Designing a nanobody against a class I SAM-dependent methyltransferase

The target is a class I SAM-dependent methyltransferase, or possibly one domain of it: MTLLTETSLEPFIALLKAQGRHAVLDVCCGPGDDGLRFVQAGIHYTGVDPFDGNVRYAMARRLSVSVAEPSRLPFAANTFPAVWAVQSLEGLTADQAEDVMRELERVAEPGAPIAVVLP

The starting nanobody, numbered sequentially along its chain, is: QVQLVESGGGSVQAGGSLRLSCVASGDTFSIRLMGWFRQAPGKEREGVAALRTRSGYTYYADSVKGRFTVSLDNAKNTVYLQMNSLKPEDTALYYCAAASRIIIIGGGGFNADYWGQGTQVTVSA

Folding the sequences together gives this model.
């Protein structure tokens, strides 16, 4: 887990609670470190990661996660009241990042907070 | 450090238009999101519109969608807010705001790292 993720996570959780948002999608969730914190905060957690090893690790921690590519998320539009995707754009070109952003915006409810680190 | 300076505020009658400008200076190449917030007397500050500086993608609060347009002139490091069909409830102090790479965005609001001093917009009935 990076210092950037830890630095941003608590303010994001506070924002969700202030807005009455009780669920989050974690895109590129890795081994689930942030997921544990969301669950501890009482937020309904769904996570995805493109790497099976990460998903298996997060599942072993009892997190609700599955394998998915961030550019093709297996969810309907307007499904999540919050999206945590701070690792989803790492290493991407500008065009690739826009493909992922379209998916994040598609699965988020209108006006839902979306957290990312833009390239 | 980034400095943001707003201009273009003023008084207009309902149904009128105004264009706000915000010039960014300093370490501006690190900015990834620019936009506008507003605060009316007795109300909480709210996000109005935002623009991703690399892609040009825009976000709006529901209350201004279809009436306000945010745009960016990269050559001048200037973001604009075109406000059309103004209503008395649009009366507020309008702030330019910017954020670097770590973005939390929703509706017209976001986690701003830098703020301008504000420019007053007054819309009379």

Every statement about binding here rests on assessments of predicted structures, so structures and outcomes alike are computed rather than measured.

Step 1 makes R52Y+S55T in CDR2, and the modelled interface deteriorates sharply. In the starting nanobody, R52 forms salt bridges with target E98 and E105, while S55 hydrogen-bonds to the same E98. The mutant cannot be placed reliably on the target. Losing a positive charge beside those glutamates is a plausible cause, though the mutations are not tested separately. The starting sequence remains the working design.

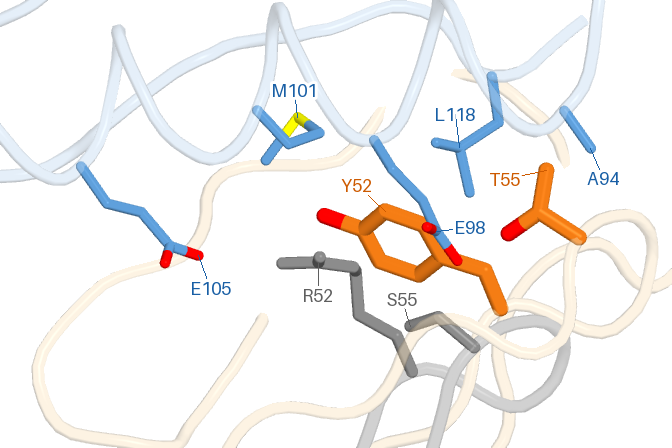
R52Y+S55T near target E98, M101, E105 and L118, with old side chains in gray, new ones in orange and target residues in blue. Dashes in these pictures mark polar contacts in a single prediction; the text goes by what most predictions agree on, which may be fewer bonds.

Step 2, Y59F+R101K+I102P, is predicted to be very harmful and is dropped. In the working design, binder Y59 hydrogen-bonds to target E105, binder R101 pairs its backbone with target L118, and binder I102 rests on target L4. No dependable arrangement emerges for the mutant. Phenylalanine lacks tyrosine's hydroxyl and proline restricts the backbone, so either might contribute.

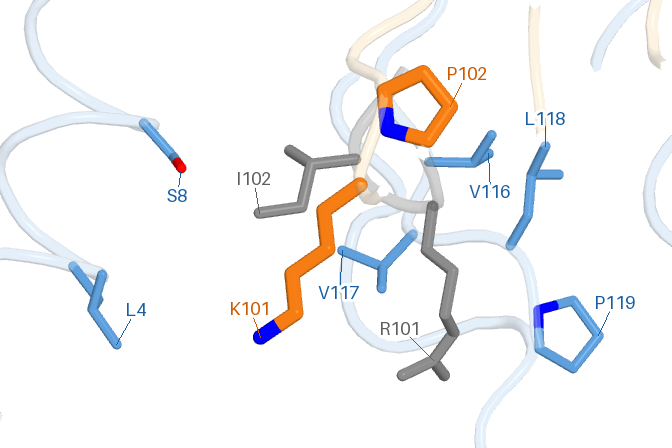
R101K+I102P with target L4, S8 and V116 through P119.

With Y57I+R101N+I103V in step 3, the modelled interface deteriorates badly. The binder keeps its backbone hydrogen bonds to target V116 and L118, but it shifts. Its smaller residues give up packing on target E105, V117 and V116, respectively, and binder S55 loses its hydrogen bond to target E98. Backbone pairing alone seems insufficient, and the working design stands.

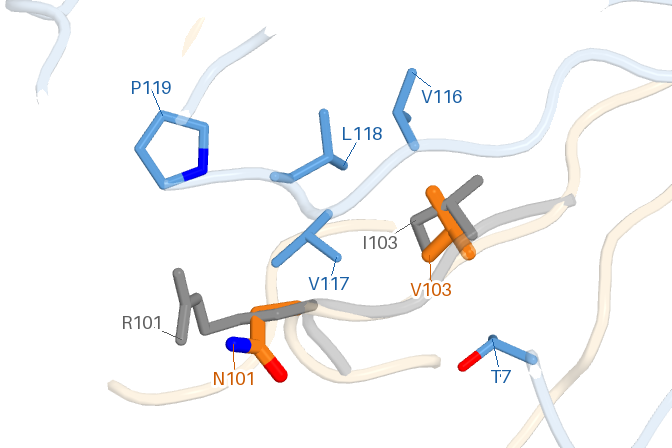
I103V+R101N with target T7 and V116 through P119.

Step 4 introduces R54Y+Y57H+I105F, a set predicted to be very harmful. Beforehand, binder R54 only grazes target P119, binder Y57 lies against target E105, and binder I105 pairs its backbone with target I114. The mutant's placement is too uncertain for contacts to explain the loss, and it is discarded.

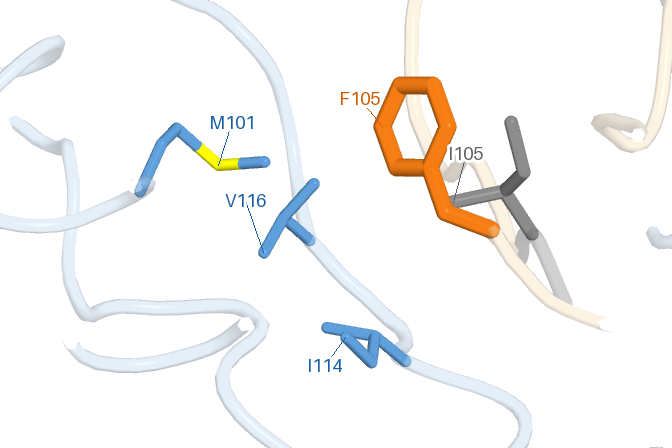
I105F beside target M101, I114 and V116.

In step 5, I103V+I104L+G106K makes the modelled interface deteriorate severely. Originally, binder I103 sits on target V116 and L118, binder I104 on target F12, P113 and A115, and binder G106 just reaches target G111 through P113. Reshaping this stretch of CDR3 may spoil its fit, but there is no trustworthy model of the new complex to check. Nothing is kept.

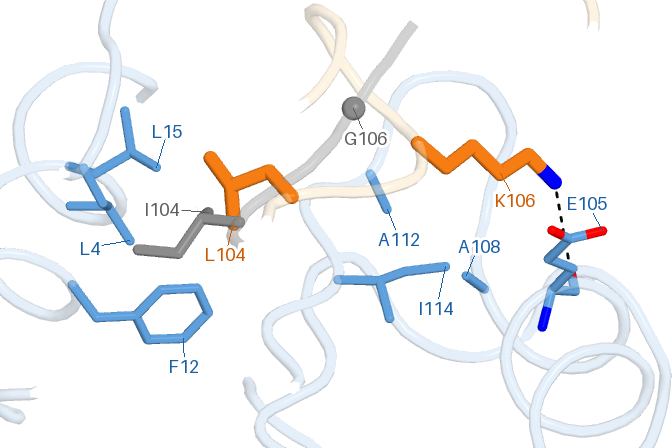
G106K+I104L with target residues including F12, L15, A112 and I114.

Step 6 tries Y57K+Y59K+G107Y, which is predicted to be strongly harmful. Binder K59 gains a salt bridge to target E105, binder K57 lies against target E98, and binder Y107 makes only glancing contact. Elsewhere, the binder loses hydrogen bonds from R32 to target P119 and from S55 to target E98, and its R52 leaves target M101. The new charge pair apparently cannot offset these losses, and the set is rejected.

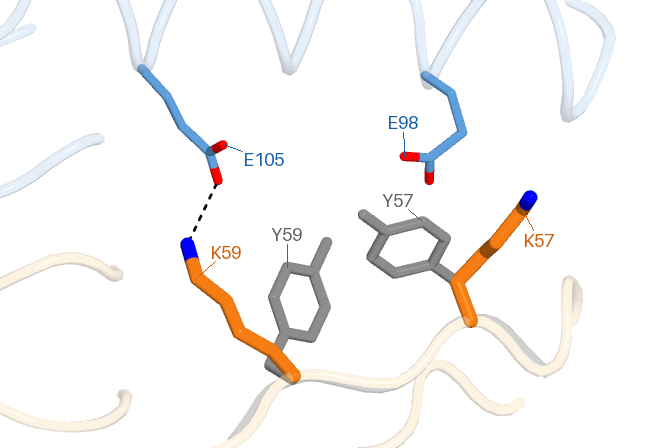
Y59K+Y57K near target E98 and E105, with the old binder laid onto the new pose.

Under R101W+I105F in step 7, the modelled interface deteriorates greatly. The original binder residues make backbone hydrogen bonds to target L118 and I114, respectively, and R101 also leans on target V117. The mutant finds no convincing position, so contacts cannot tell us which aromatic residue is at fault. The working design is unchanged.

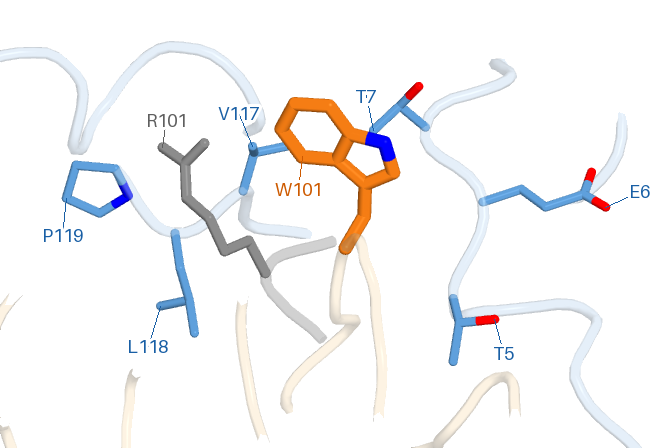
R101W with target T5 through T7 and V117 through P119.

Step 8 brings I102Y+I103V+I105Y, and the modelled interface improves. Binder position 102 trades target L4 for S8 and V86, while binder V103 keeps the backbone bond to target V116. Binder Y105 retains the backbone bond to target I114, adds packing against target M101, E105 and I114, and hydrogen-bonds to E105, which binder Y59 now leaves. Tyrosine plausibly suits this spot because its ring covers nonpolar surface while its hydroxyl can reach an acid, although no mutation here is isolated. All three enter the working design.

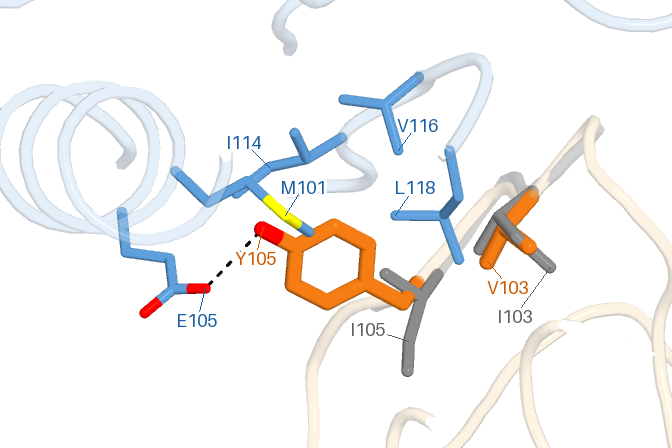
I105Y+I103V with target M101, E105, I114, V116 and L118.

Step 9 is the single mutation Y57R, predicted to be helpful. Binder Y57, which by now rests on target E98, gives way to an arginine that forms a salt bridge with target E105. Binder Y59 regains its hydrogen bond and packing there, while binder R52 surrenders its own bridge to E105 and binder S55 eases off target E98. The gain belongs to this mutation, probably through charge pairing and the rearrangement around it. R57 is carried forward.

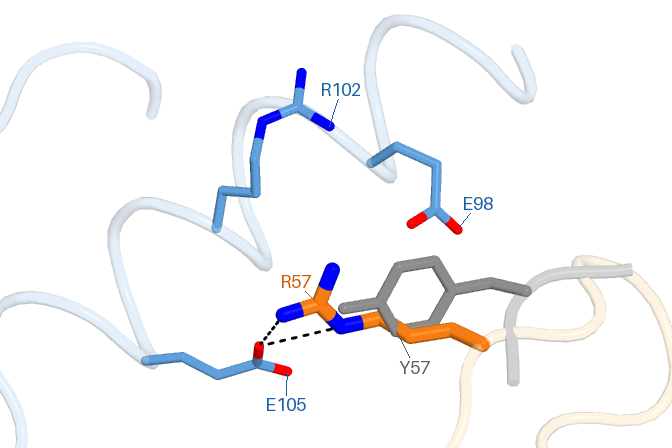
Y57R beside target E98, R102 and E105.

After R32I+S55T+Y59V in step 10, the modelled interface deteriorates sharply. In the working design, R32 hydrogen-bonds to the backbone of target P119, Y59 hydrogen-bonds to target E105, and S55 merely brushes target E98. Isoleucine and valine side chains cannot make such bonds, which may be why the mutant has no reliable placement. It is set aside.

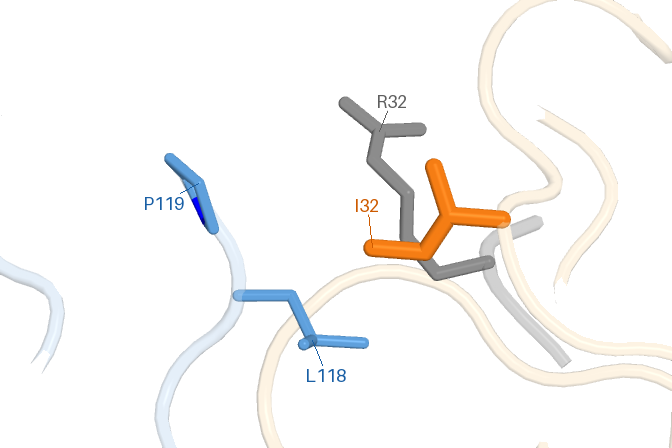
R32I next to target L118 and P119.

Step 11, R52H+G107S, is predicted to be harmful. Binder position 52 loses its salt bridge to target E98 and its packing on target M101, settling on target L118 and P119 instead. Binder Y59 also loses its hydrogen bond to target E105. Since binder position 107 hardly touches the target either way, the missing arginine is the likelier cause. Neither mutation is retained.

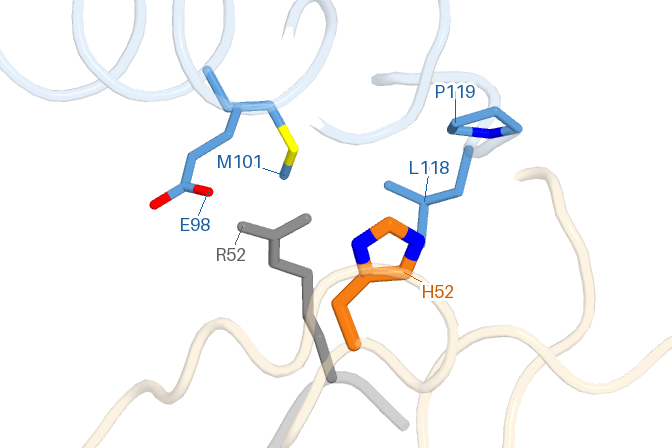
R52H among target E98, M101, L118 and P119.

Step 12 combines R52V+Y59R+Y102N, and the modelled interface deteriorates severely. The nanobody adopts a different pose. Its R59 forms a salt bridge with target E105, but its V52 cannot pair with target E98, and its N102 lacks the tyrosine's packing on target S8 and V86. As in step 6, a positive charge at binder position 59 does not rescue the set, which is dropped.

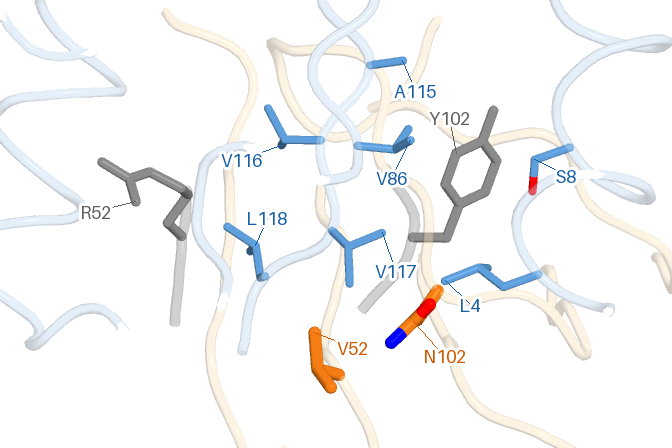
Y102N+R52V with target L4, S8, V86 and A115 through L118.

The pair R101G+I104M in step 13 is predicted to be very harmful. Binder G101 loses the arginine's hydrogen bonds to target L118 and packing on target V117. Binder M104 makes a backbone bond to target I114 but abandons the nonpolar patch of target F12, L15, P113 and A115. A more flexible CDR3 may sit less well along the target strand. The working design stays as it is.

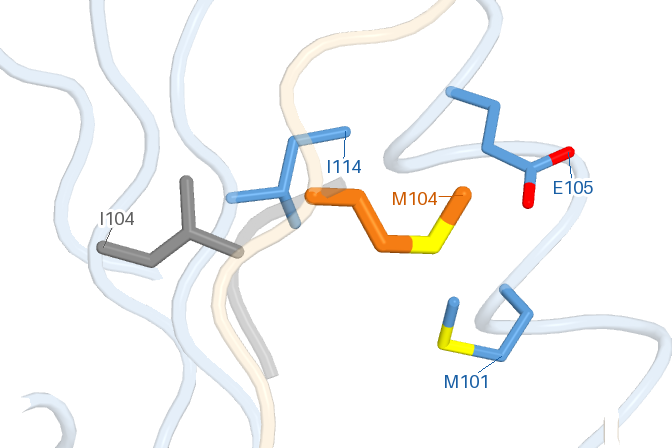
I104M near target M101, E105 and I114, with the old binder superimposed on the new pose.

In step 14 the mutations are R32L+R57K+Y102T, and the modelled interface deteriorates greatly. Binder K57 preserves the salt bridge to target E105. However, binder L32 loses the hydrogen bond to target P119, binder T102 exchanges target S8 and V86 for V117, and binder I104 slips off target L15 and P113. These losses point tentatively to binder positions 32 and 102. The set is not adopted.

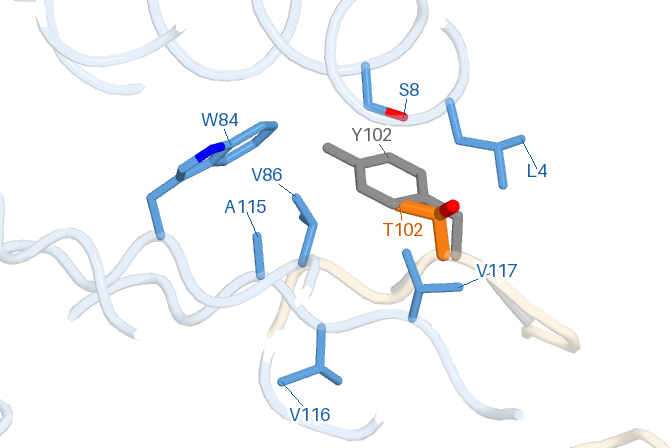
Y102T with target residues including S8, W84, V86 and V117.

Step 15 makes R54Y+I104V, and the modelled interface improves. Where binder R54 only skimmed target P119, Y54 lies against target A94, D95 and E98 in a helix and hydrogen-bonds to D95. The smaller binder V104 holds on to target F12 and A115 but releases L15 and P113. The new helix contact probably outweighs that loss, though the mutations are not separated. Both are kept.

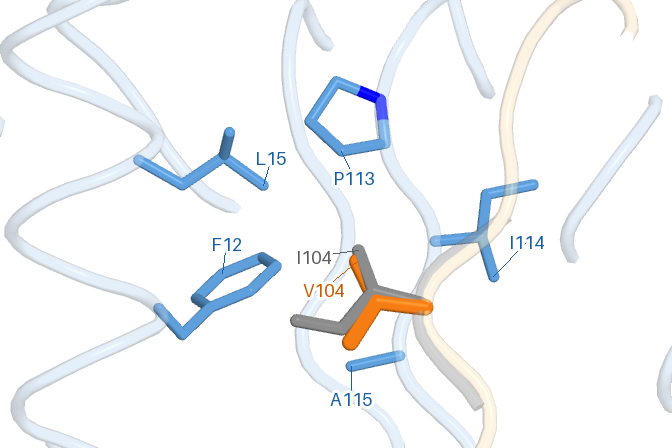
I104V with target F12, L15 and P113 through A115.

The best design overall carries R54Y+Y57R+I102Y+I103V+I104V+I105Y, and its confidently modelled interface improves greatly on the start. Its sequence is: QVQLVESGGGSVQAGGSLRLSCVASGDTFSIRLMGWFRQAPGKEREGVAALRTYSGRTYYADSVKGRFTVSLDNAKNTVYLQMNSLKPEDTALYYCAAASRYVVYGGGGFNADYWGQGTQVTVSA

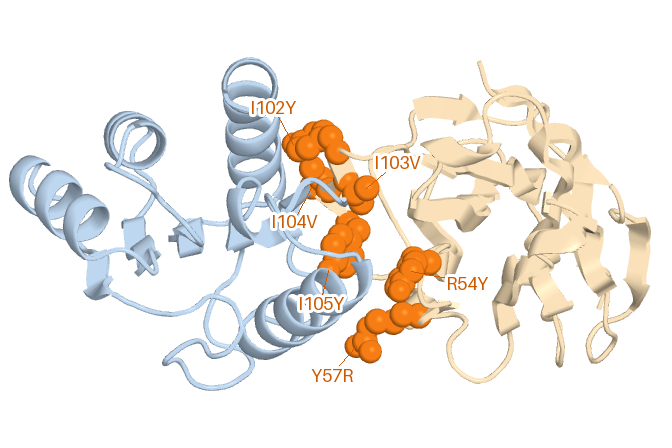
The whole final complex, with the target in pale blue, the binder in pale orange and side chains that differ from the start as orange spheres.

For this target, the predictions favor a CDR3 that runs along an exposed strand, with the backbones of binder R101, V103 and Y105 bonded to target L118, V116 and I114, respectively. Side chains fill in around that pairing. The favored combination has tyrosine at binder position 102 against target S8 and V86, a branched nonpolar valine or isoleucine at 104 against target F12 and A115, and tyrosine at 105 reaching target M101 and E105.

On the acidic helical face, the predictions favor positive charges and hydroxyl groups from CDR2. Binder R52 and R57 pair with target E98 and E105, while binder Y54, S55 and Y59 hydrogen-bond to target D95, E98 and E105, respectively. From CDR1, binder R32 holds the backbone of target P119.

The predictions disfavor sets that replace binder R32, R52, Y59 or R101, or that put proline or a small polar residue at binder position 102. These warnings come from combined mutations and are provisional for any single one, since R54Y and I103V each appear in rejected sets as well as in the best design. The favored binder adds contact with the target helix while keeping its strand pairing and its salt bridge to target E98.